The target was bacterial holo-[acyl-carrier-protein] synthase.

Target sequence: MIVGMGIDIVEVARVEALWRENPEAFTRRAFTDIEITYCTGRERPAQHLAARFAVKEAALKALGTGWAQGLGLRDVEVLRDEAGKPSLRLLGAAKTRADALGVTATHVSLSHTEHYACATVILEVR

Starting nanobody, numbered sequentially along the chain: EVQLLESGGGLVQPGGSLRLSCAASGRTFSLYTTGWFRQAPGKGREFVATIGLLGSNPYYGDSVKGRFTISRDNSKNTAYLQMNSLRAEDTAVYYCAAGDGFTPGGVSPEYYEYWGQGTQVTVSS

Here is the predicted structure of the unmutated complex.
Amino acid sequence: MIVGMGIDIVEVARVEALWRENPEAFTRRAFTDIEITYCTGRERPAQHLAARFAVKEAALKALGTGWAQGLGLRDVEVLRDEAGKPSLRLLGAAKTRADALGVTATHVSLSHTEHYACATVILEVR
Amino acid sequence: EVQLLESGGGLVQPGGSLRLSCAASGRTFSLYTTGWFRQAPGKGREFVATIGLLGSNPYYGDSVKGRFTISRDNSKNTAYLQMNSLRAEDTAVYYCAAGDGFTPGGVSPEYYEYWGQGTQVTVSS
């Protein structure tokens, strides 16, 4: 049973501007070390950062109709499985919220072009 | 420290519109989530709207959803509340607030560290 779904779309240029204006704060407060290492190792880092930003926003939408849970962007971590497929790890307050909802499975898909990134997140109770 | 200054309040007819602005000091405004709260006489502060860093995840209180739109322009260090279809019940002092942008979507006042002085909106009836 689906108990949450979120979608987000973001302009790559807007994420890049935030990153360039506030590089340390943006990278340390919004992303985990795993995410930063992956994204900055890519040919076009801003596109990959924007996609992960969209995932985090989509996940927070999926977790909270309440909006009021104090969920942080670093509480949603985008990982890759062995095939390179994106997956989610929920940490901290986001994990606590997911556990309270009875979430047992998460699904993520993300995509980006030169100009836009988007992501969807689905939360299931089995 | 961030300082917030609201403007755009005033007297308006029922059914009318107003646009509130919240000017912020400092280039770091882009690192804050922004929200609007209101307080009618004799009542506590009521959540109105909140919006995340890049204009993401706008969220509205039930009493204003569909009538109010929150937005932000980081290049101007300013947040906005477009209020349409105003009703007498919307009469209140409106407060702009800023909180940690990396914990977006907070509807409780405790998530907001900085507050403006407020601007009065009066809907004549």

Every structure and effect described here came from computational prediction, and none was measured.

## Round 1: L54E, N57Y and Y59I

All three swaps fell in CDR2. Binder L54 lay against target R14, V15, L18 and F53, while N57 hydrogen-bonded to target E57 and Y59 touched target W67. For binding, the combination was predicted to be strongly detrimental. No reliable binding mode emerged. Placing a charge in the largely hydrophobic site around position 54 may have contributed.

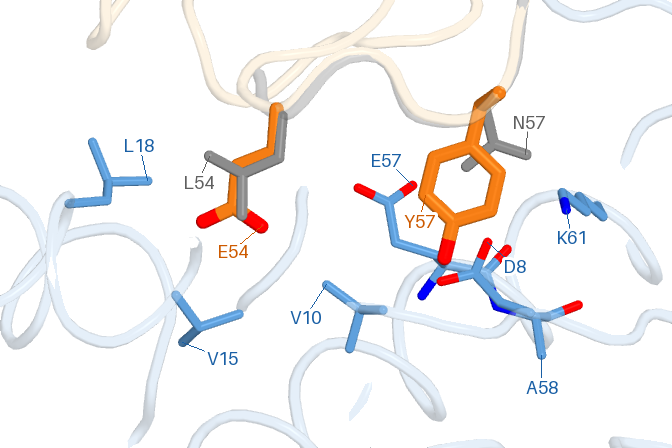
L54E and N57Y, overlaid on the earlier pose near target V15, L18, E57 and K61, with old side chains gray, new ones orange and target residues blue. Each close-up shows one of several predicted models, with close polar atoms joined by dashes; only those that persist from model to model count as bonds in the text.

## Round 2: T103K and Y111N

In CDR3, T103 rested on target G70 and L71, while Y111 lay against Q69 and G70 and hydrogen-bonded to the G70 backbone. In the double variant, predicted recognition of the target improved, and this became the working design. K103 extended its contact to target G72, and N111 bonded to the A68 backbone, although binder Y59 left W67. A long chain and a small amide may have suited the exposed backbone of this glycine-rich stretch.

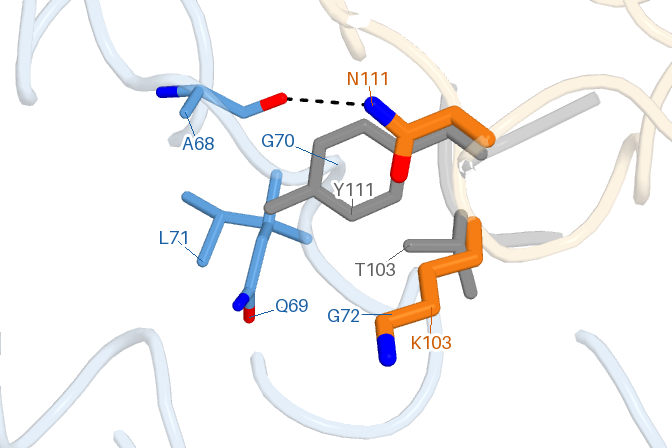
T103K and Y111N beside target A68 through G72.

## Round 3: K103T and N111G

These swaps replaced the lysine lying along target G70 to G72 and the asparagine bonded to A68. With both, engagement with the target was expected to be severely impaired. T103 only grazed G70, G111 made no lasting contact, and hydrophobic contacts with target V15, L18 and F26 were lost elsewhere. Shortening both side chains probably loosened the hold of CDR3.

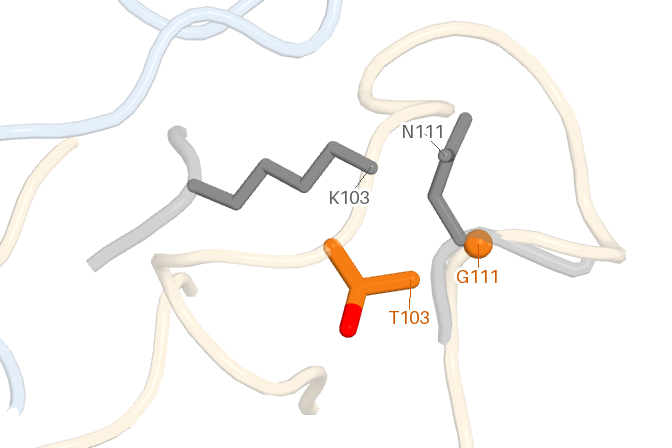
K103T and N111G, with the old binder overlaid on the new pose and no target residue close enough to show.

## Round 4: L54F and Y59M

Binder L54 occupied the patch formed by target R14, V15, L18 and F53, and Y59 now touched target T65. These swaps sent predicted binding far below that of the working design. F54 added target V10 and M59 reached W67, but binder L53, K103 and P104 lost contact with target L18, L71 and L60, respectively. The larger ring may have gained its fit at the expense of the wider interface.

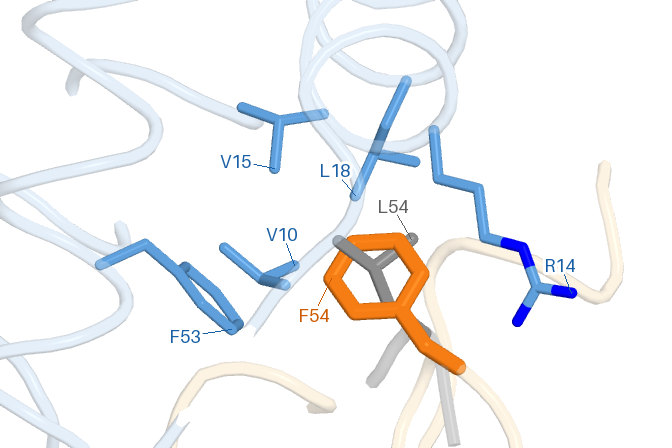
L54F among target V10, R14, V15, L18 and F53.

## Round 5: L31R, G105M and N111Q

L31, in CDR1, touched target N22. In CDR3, G105 brushed target W67 and G70, and N111 bonded to A68. With these swaps, the binder was predicted to bind much worse. The pose shifted, and M105 met W67 and made backbone bonds to G70 and L71, but Q111 lost hold and binder F102 lost its backbone bond to target L73. R31 sat close to target R29, where repulsion between like charges was a plausible cost.

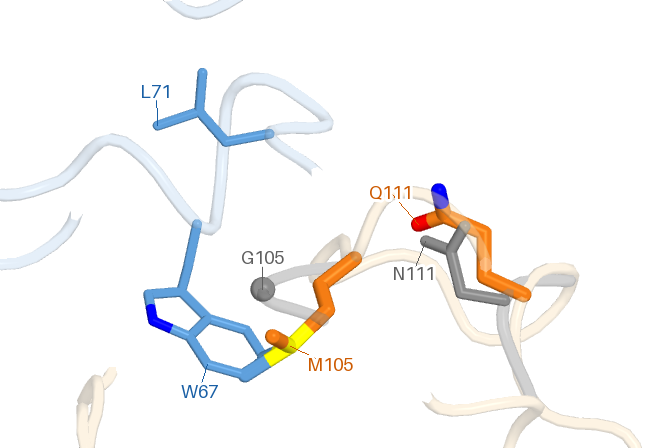
G105M and N111Q near target W67 and L71, with the old binder overlaid on the new pose.

## Round 6: L31M, F102Q and G106S

Binder L31 touched target N22, and G106 skimmed A68 to G70. F102 nestled against target F26, R29 and A30, with a backbone bond to L73. The modelled effect on binding was highly detrimental. In a shifted pose, M31 reached target L18, A25, F26 and R29, S106 remained peripheral, and Q102 met only R28 and R29. A polar amide was probably a poor substitute for the ring in this hydrophobic site.

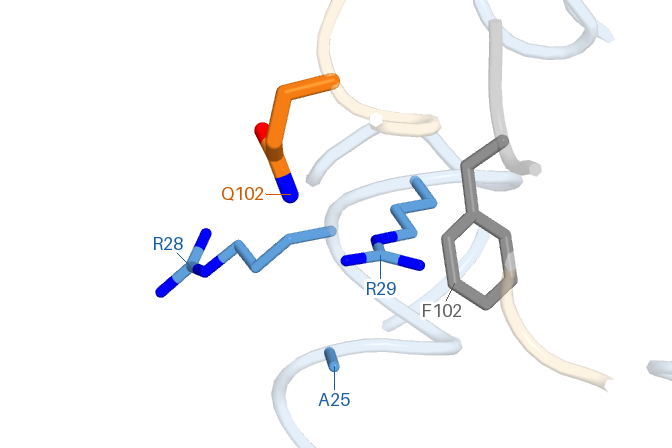
F102Q near target A25, R28 and R29, with the old binder overlaid on the new pose.

## Round 7: L31Y, L54A and K103T

Binder L31 touched only target N22, L54 covered R14, V15, L18 and F53, and K103 lay along G70 to G72. Predicted recognition was better in this variant, which became the working design. Y31 lay against target L18, N22 and F26 and hydrogen-bonded to the L18 and N22 backbones, while binder S30 gained a bond to target E21. A54 kept its contact with F53 and its backbone bond to R14, and T103 made only light contact. Tyrosine's combination of ring and hydroxyl may have outweighed the trimming of the other two side chains, although no swap was isolated.

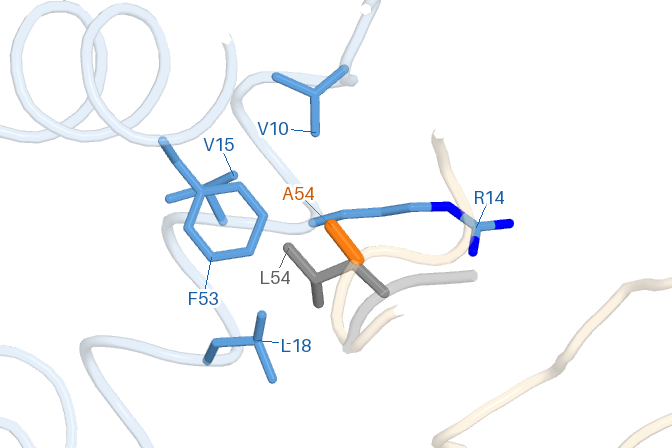
L54A beside target V10, R14, V15, L18 and F53.

## Round 8: Y31P, L53Q and F102Y

Binder Y31 held target L18, N22 and F26, L53 touched target L18, and F102 sat against F26, R29 and A30. Engagement was expected to be greatly impaired by these swaps. The complex could not be modelled with confidence. All three altered residues had faced one hydrophobic region, which may have suffered from the loss of the Y31 ring and the added polar groups.

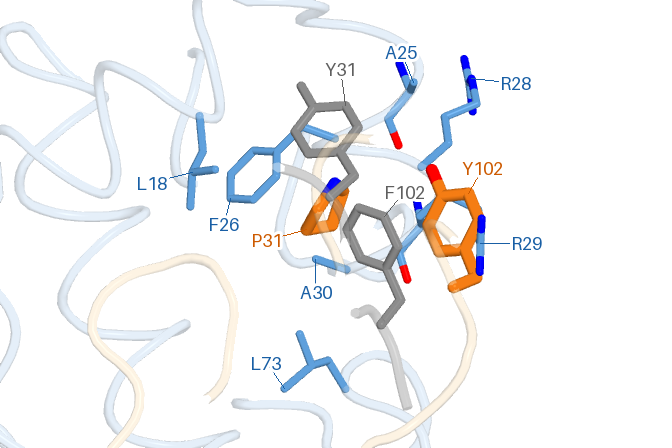
F102Y and Y31P, overlaid on the earlier pose near target L18, F26, R29 and L73.

## Round 9: G55A, N57R and G101A

Binder G55 and G101 lightly touched target R14 and L73, respectively, and binder N57 lay against target E57 and K61. Predicted binding fell sharply relative to the working design. With no dependable pose, the cause remained uncertain. Arginine might have paired with E57 but been repelled by K61, and the glycines may have allowed loop shapes that alanine disfavors.

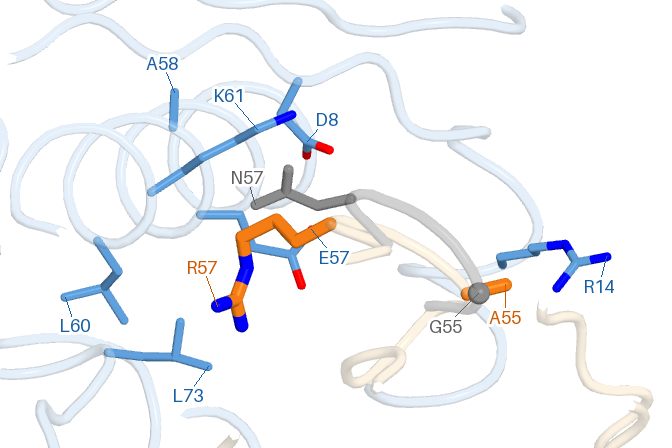
N57R and G55A, overlaid on the earlier pose near target R14, E57 and K61.

## Round 10: Y31R, G52M and P104S

Binder Y31 bonded to the backbone of target L18 and N22, G52 had no persistent contact, and P104 rested on target L60 and L73. This variant was predicted to bind far worse. It found no convincing placement on the target. Arginine at 31 had now accompanied a loss twice, and serine at 104 probably gave up both the nonpolar surface and the rigidity of proline.

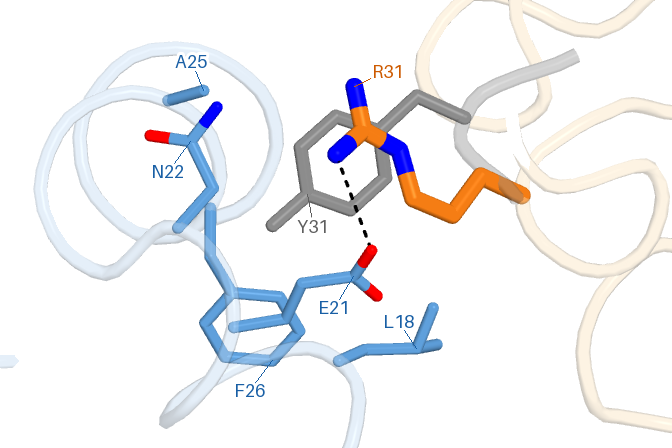
Y31R near target L18, E21, N22, A25 and F26.

## Round 11: D100Q, F102Y and P104F

In CDR3, D100 formed a salt bridge with target R29, F102 engaged F26, R29, A30 and L73, and P104 touched L60 and L73. The swaps were computed to be very detrimental to binding. Neutral Q100 hardly reached R29, Y102 moved to L60, and F104 lay against L60, K61 and T65. Losing the charge pair while enlarging two side chains apparently unseated the loop.

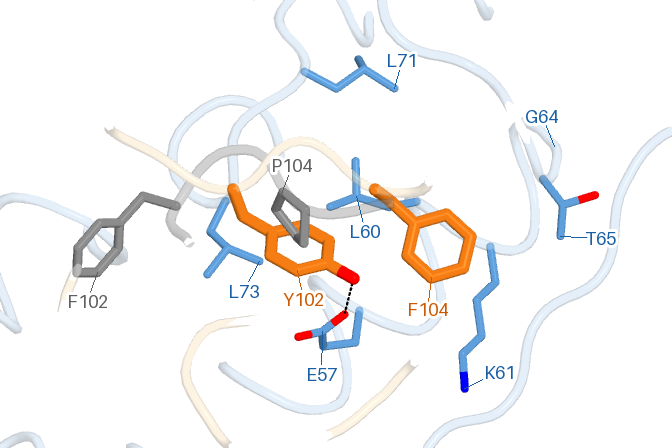
F102Y and P104F near target L60, K61, T65 and L73.

## Round 12: G105I and N111F

Both residues were by now marginal, with binder G105 grazing target G66 and N111 grazing A68. Predicted recognition in the variant was much poorer than in the working design. No trustworthy pose was obtained, so contacts could not show which of the bulky, hydrophobic replacements was responsible.

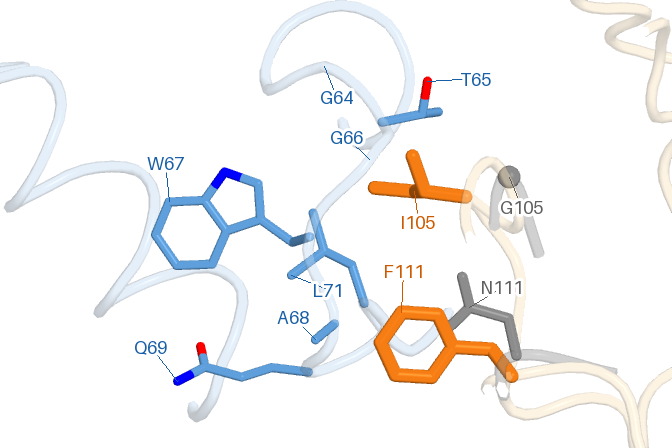
G105I and N111F, overlaid on the earlier pose near target G64 through Q69 and L71.

## Round 13: L53M and N111F

Binder L53 touched target L18, and N111 lay at the edge of A68. With these swaps, engagement was expected to be badly impaired. M53 spread over target L18, F26 and F53, and F111 met G70. However, binder F102 lost target F26, S30 lost E21, and N57 lost E57. Methionine may have competed with F102 for space, although N111F was also common to this loss and the previous one.

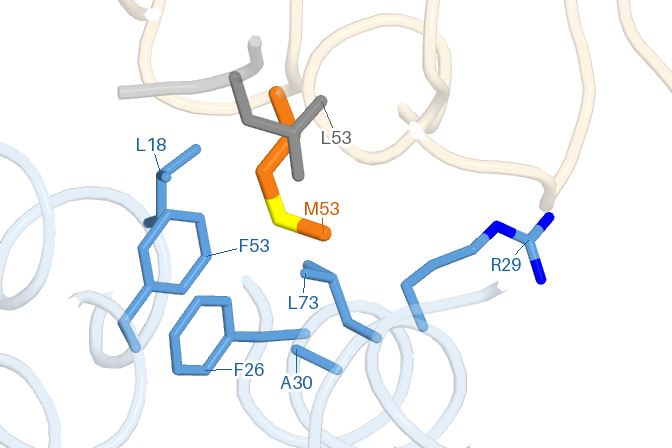
L53M among target L18, F26, F53 and L73.

## Round 14: P58T, G99K and G105I

Binder P58 and G99 had no stable contact with the target, and G105 only skimmed target G66. Predicted binding rose, and all three swaps entered the working design. T58 and K99 stayed off the target, while I105 settled against target L60, T65, A68 and Q69. Binder Y59 gained target K61 and V107 a backbone bond to Q69, although A54 lost its bond to R14. Isoleucine probably filled a partly nonpolar space that glycine had left empty. Given round 12, any benefit seemed to depend on retaining N111 or on indirect effects of the accompanying swaps.

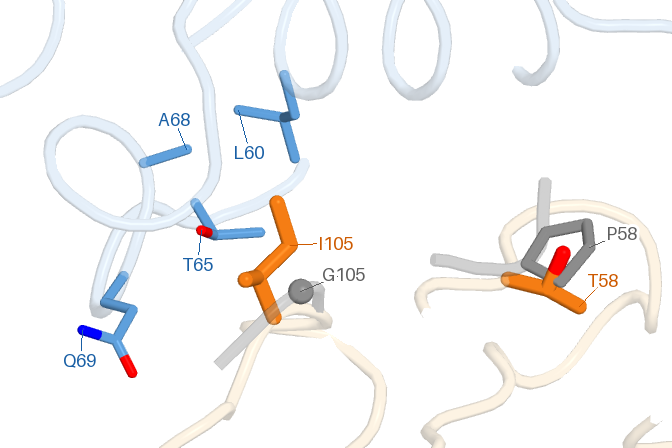
G105I and P58T, shown with target L60, T65, A68 and Q69.

## Round 15: L53F, N57H and F102S

Binder L53 touched target L18 and F53, N57 touched target E57, and F102 occupied its site on F26, R29 and A30. With these swaps, the binder was predicted to bind much worse. The new ring at 53 reached target F26, R29 and L73, and H57 hydrogen-bonded to E57. S102 kept R29 and the L73 backbone bond, but binder I105 lost target L60 and T65. A ring supplied from CDR2 apparently could not replace the one in CDR3.

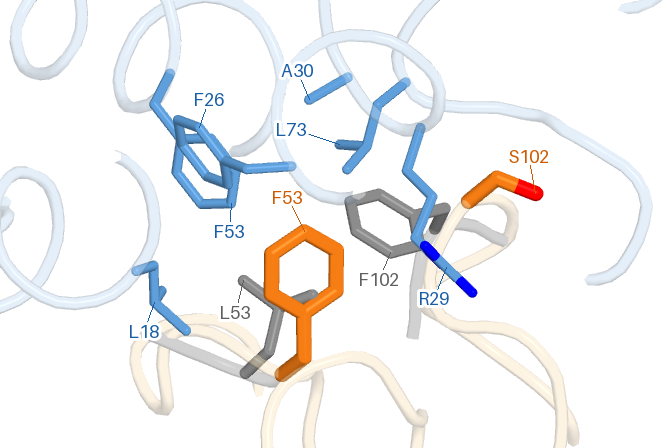
F102S and L53F near target L18, F26, R29, A30, F53 and L73.

## Round 16: P109A and N111F

Binder P109 made no regular contact, and N111 touched target Q69. The pair was predicted to be detrimental to binding. A109 remained free and F111 moved to target A68, while binder S56, N57 and Y59 lost target D8, E57 and K61, respectively. The local contacts did not explain these distant losses, but every variant carrying N111F had fared worse.

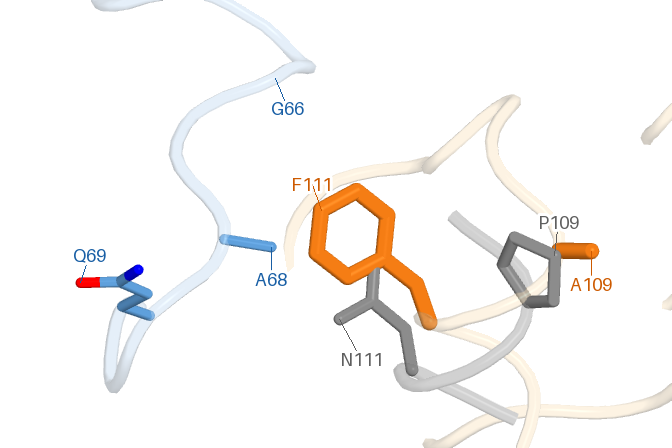
N111F and P109A, shown with target G66, A68 and Q69.

## Round 17: Y31W, F102Y and P104R

Binder Y31 held target L18, N22 and F26, F102 engaged F26, R29, A30 and L73, and P104 rested on L60 and L73. Modelled recognition was far poorer in this variant. W31, lacking the hydroxyl, kept only N22. Y102 stayed in its site but lost the L73 backbone bond, and R104 turned to G70. The charged chain was probably ill suited to the target leucines, and neighboring I105 also lost L60 and T65.

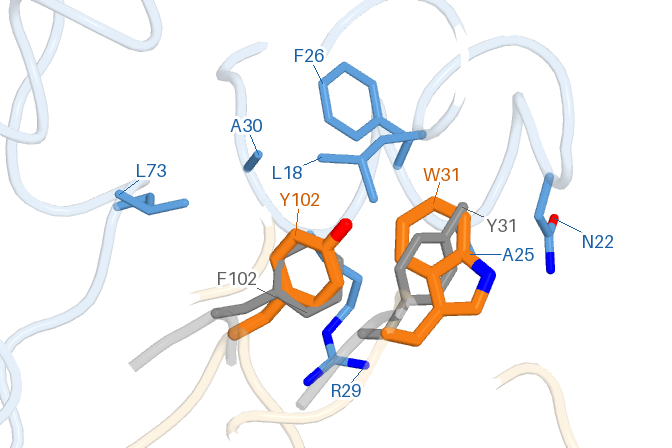
F102Y and Y31W near target L18, N22, F26, R29 and L73.

## Round 18: G55L and V107I

Binder G55 brushed target R14, while V107 touched T65 and made a backbone bond to Q69. Engagement was expected to be severely impaired by the pair. L55 leaned on R14, but I107 lost steady contact, and binder L53, N57 and Y59 left target L18, E57 and K61. The added bulk may have displaced both loops.

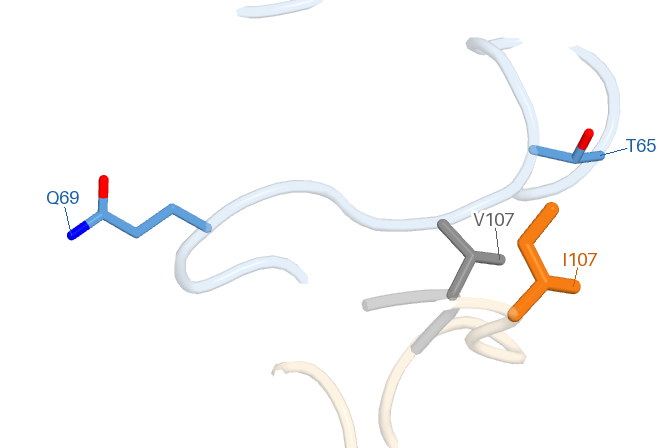
V107I beside target T65 and Q69.

## The resulting design

The best design was that of round 14, carrying L31Y, L54A, P58T, G99K, G105I and Y111N. Its interface was modelled with confidence, and its predicted binding was far better than that of the starting nanobody.

Final sequence: EVQLLESGGGLVQPGGSLRLSCAASGRTFSYYTTGWFRQAPGKGREFVATIGLAGSNTYYGDSVKGRFTISRDNSKNTAYLQMNSLRAEDTAVYYCAAKDGFTPIGVSPENYEYWGQGTQVTVSS

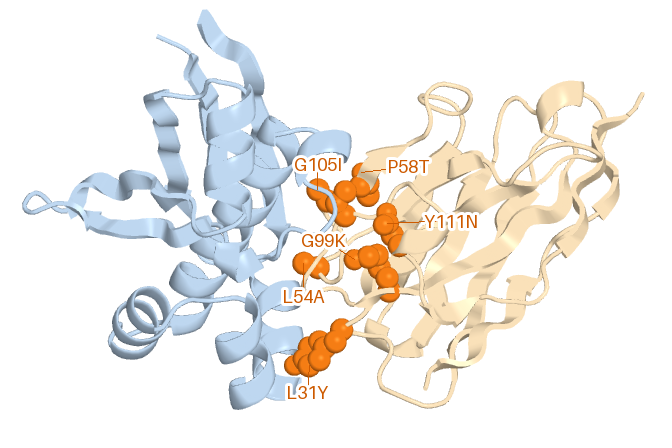
The final complex, with the target pale blue, the binder pale orange and side chains that differ from the start as orange spheres.

Because swaps always came in groups, preferences at single positions remained inferences. The predictions favored a CDR3 with acidic D100 opposite target R29, phenylalanine at 102 against F26, R29 and A30, and compact nonpolar P104, I105 and V107 along the surface formed by L60, T65, Q69 and L73. Position 111 was best served by a small amide, while 103 accepted threonine or lysine, depending on context.

In CDR1, they favored tyrosine at 31, covering target L18 and F26 while bonding to the backbone, with the hydroxyls of T28 and S30 facing target E21. In CDR2, they favored leucine at 53 and alanine at 54 against target F53, with polar S56, N57 and Y59 facing target D8, E57 and K61.

The changes to avoid, on these predictions, were arginine at 31, replacement of F102 or P104, phenylalanine at 111, and added bulk at 53 to 55. New local contacts were seldom favored when they cost established ones elsewhere.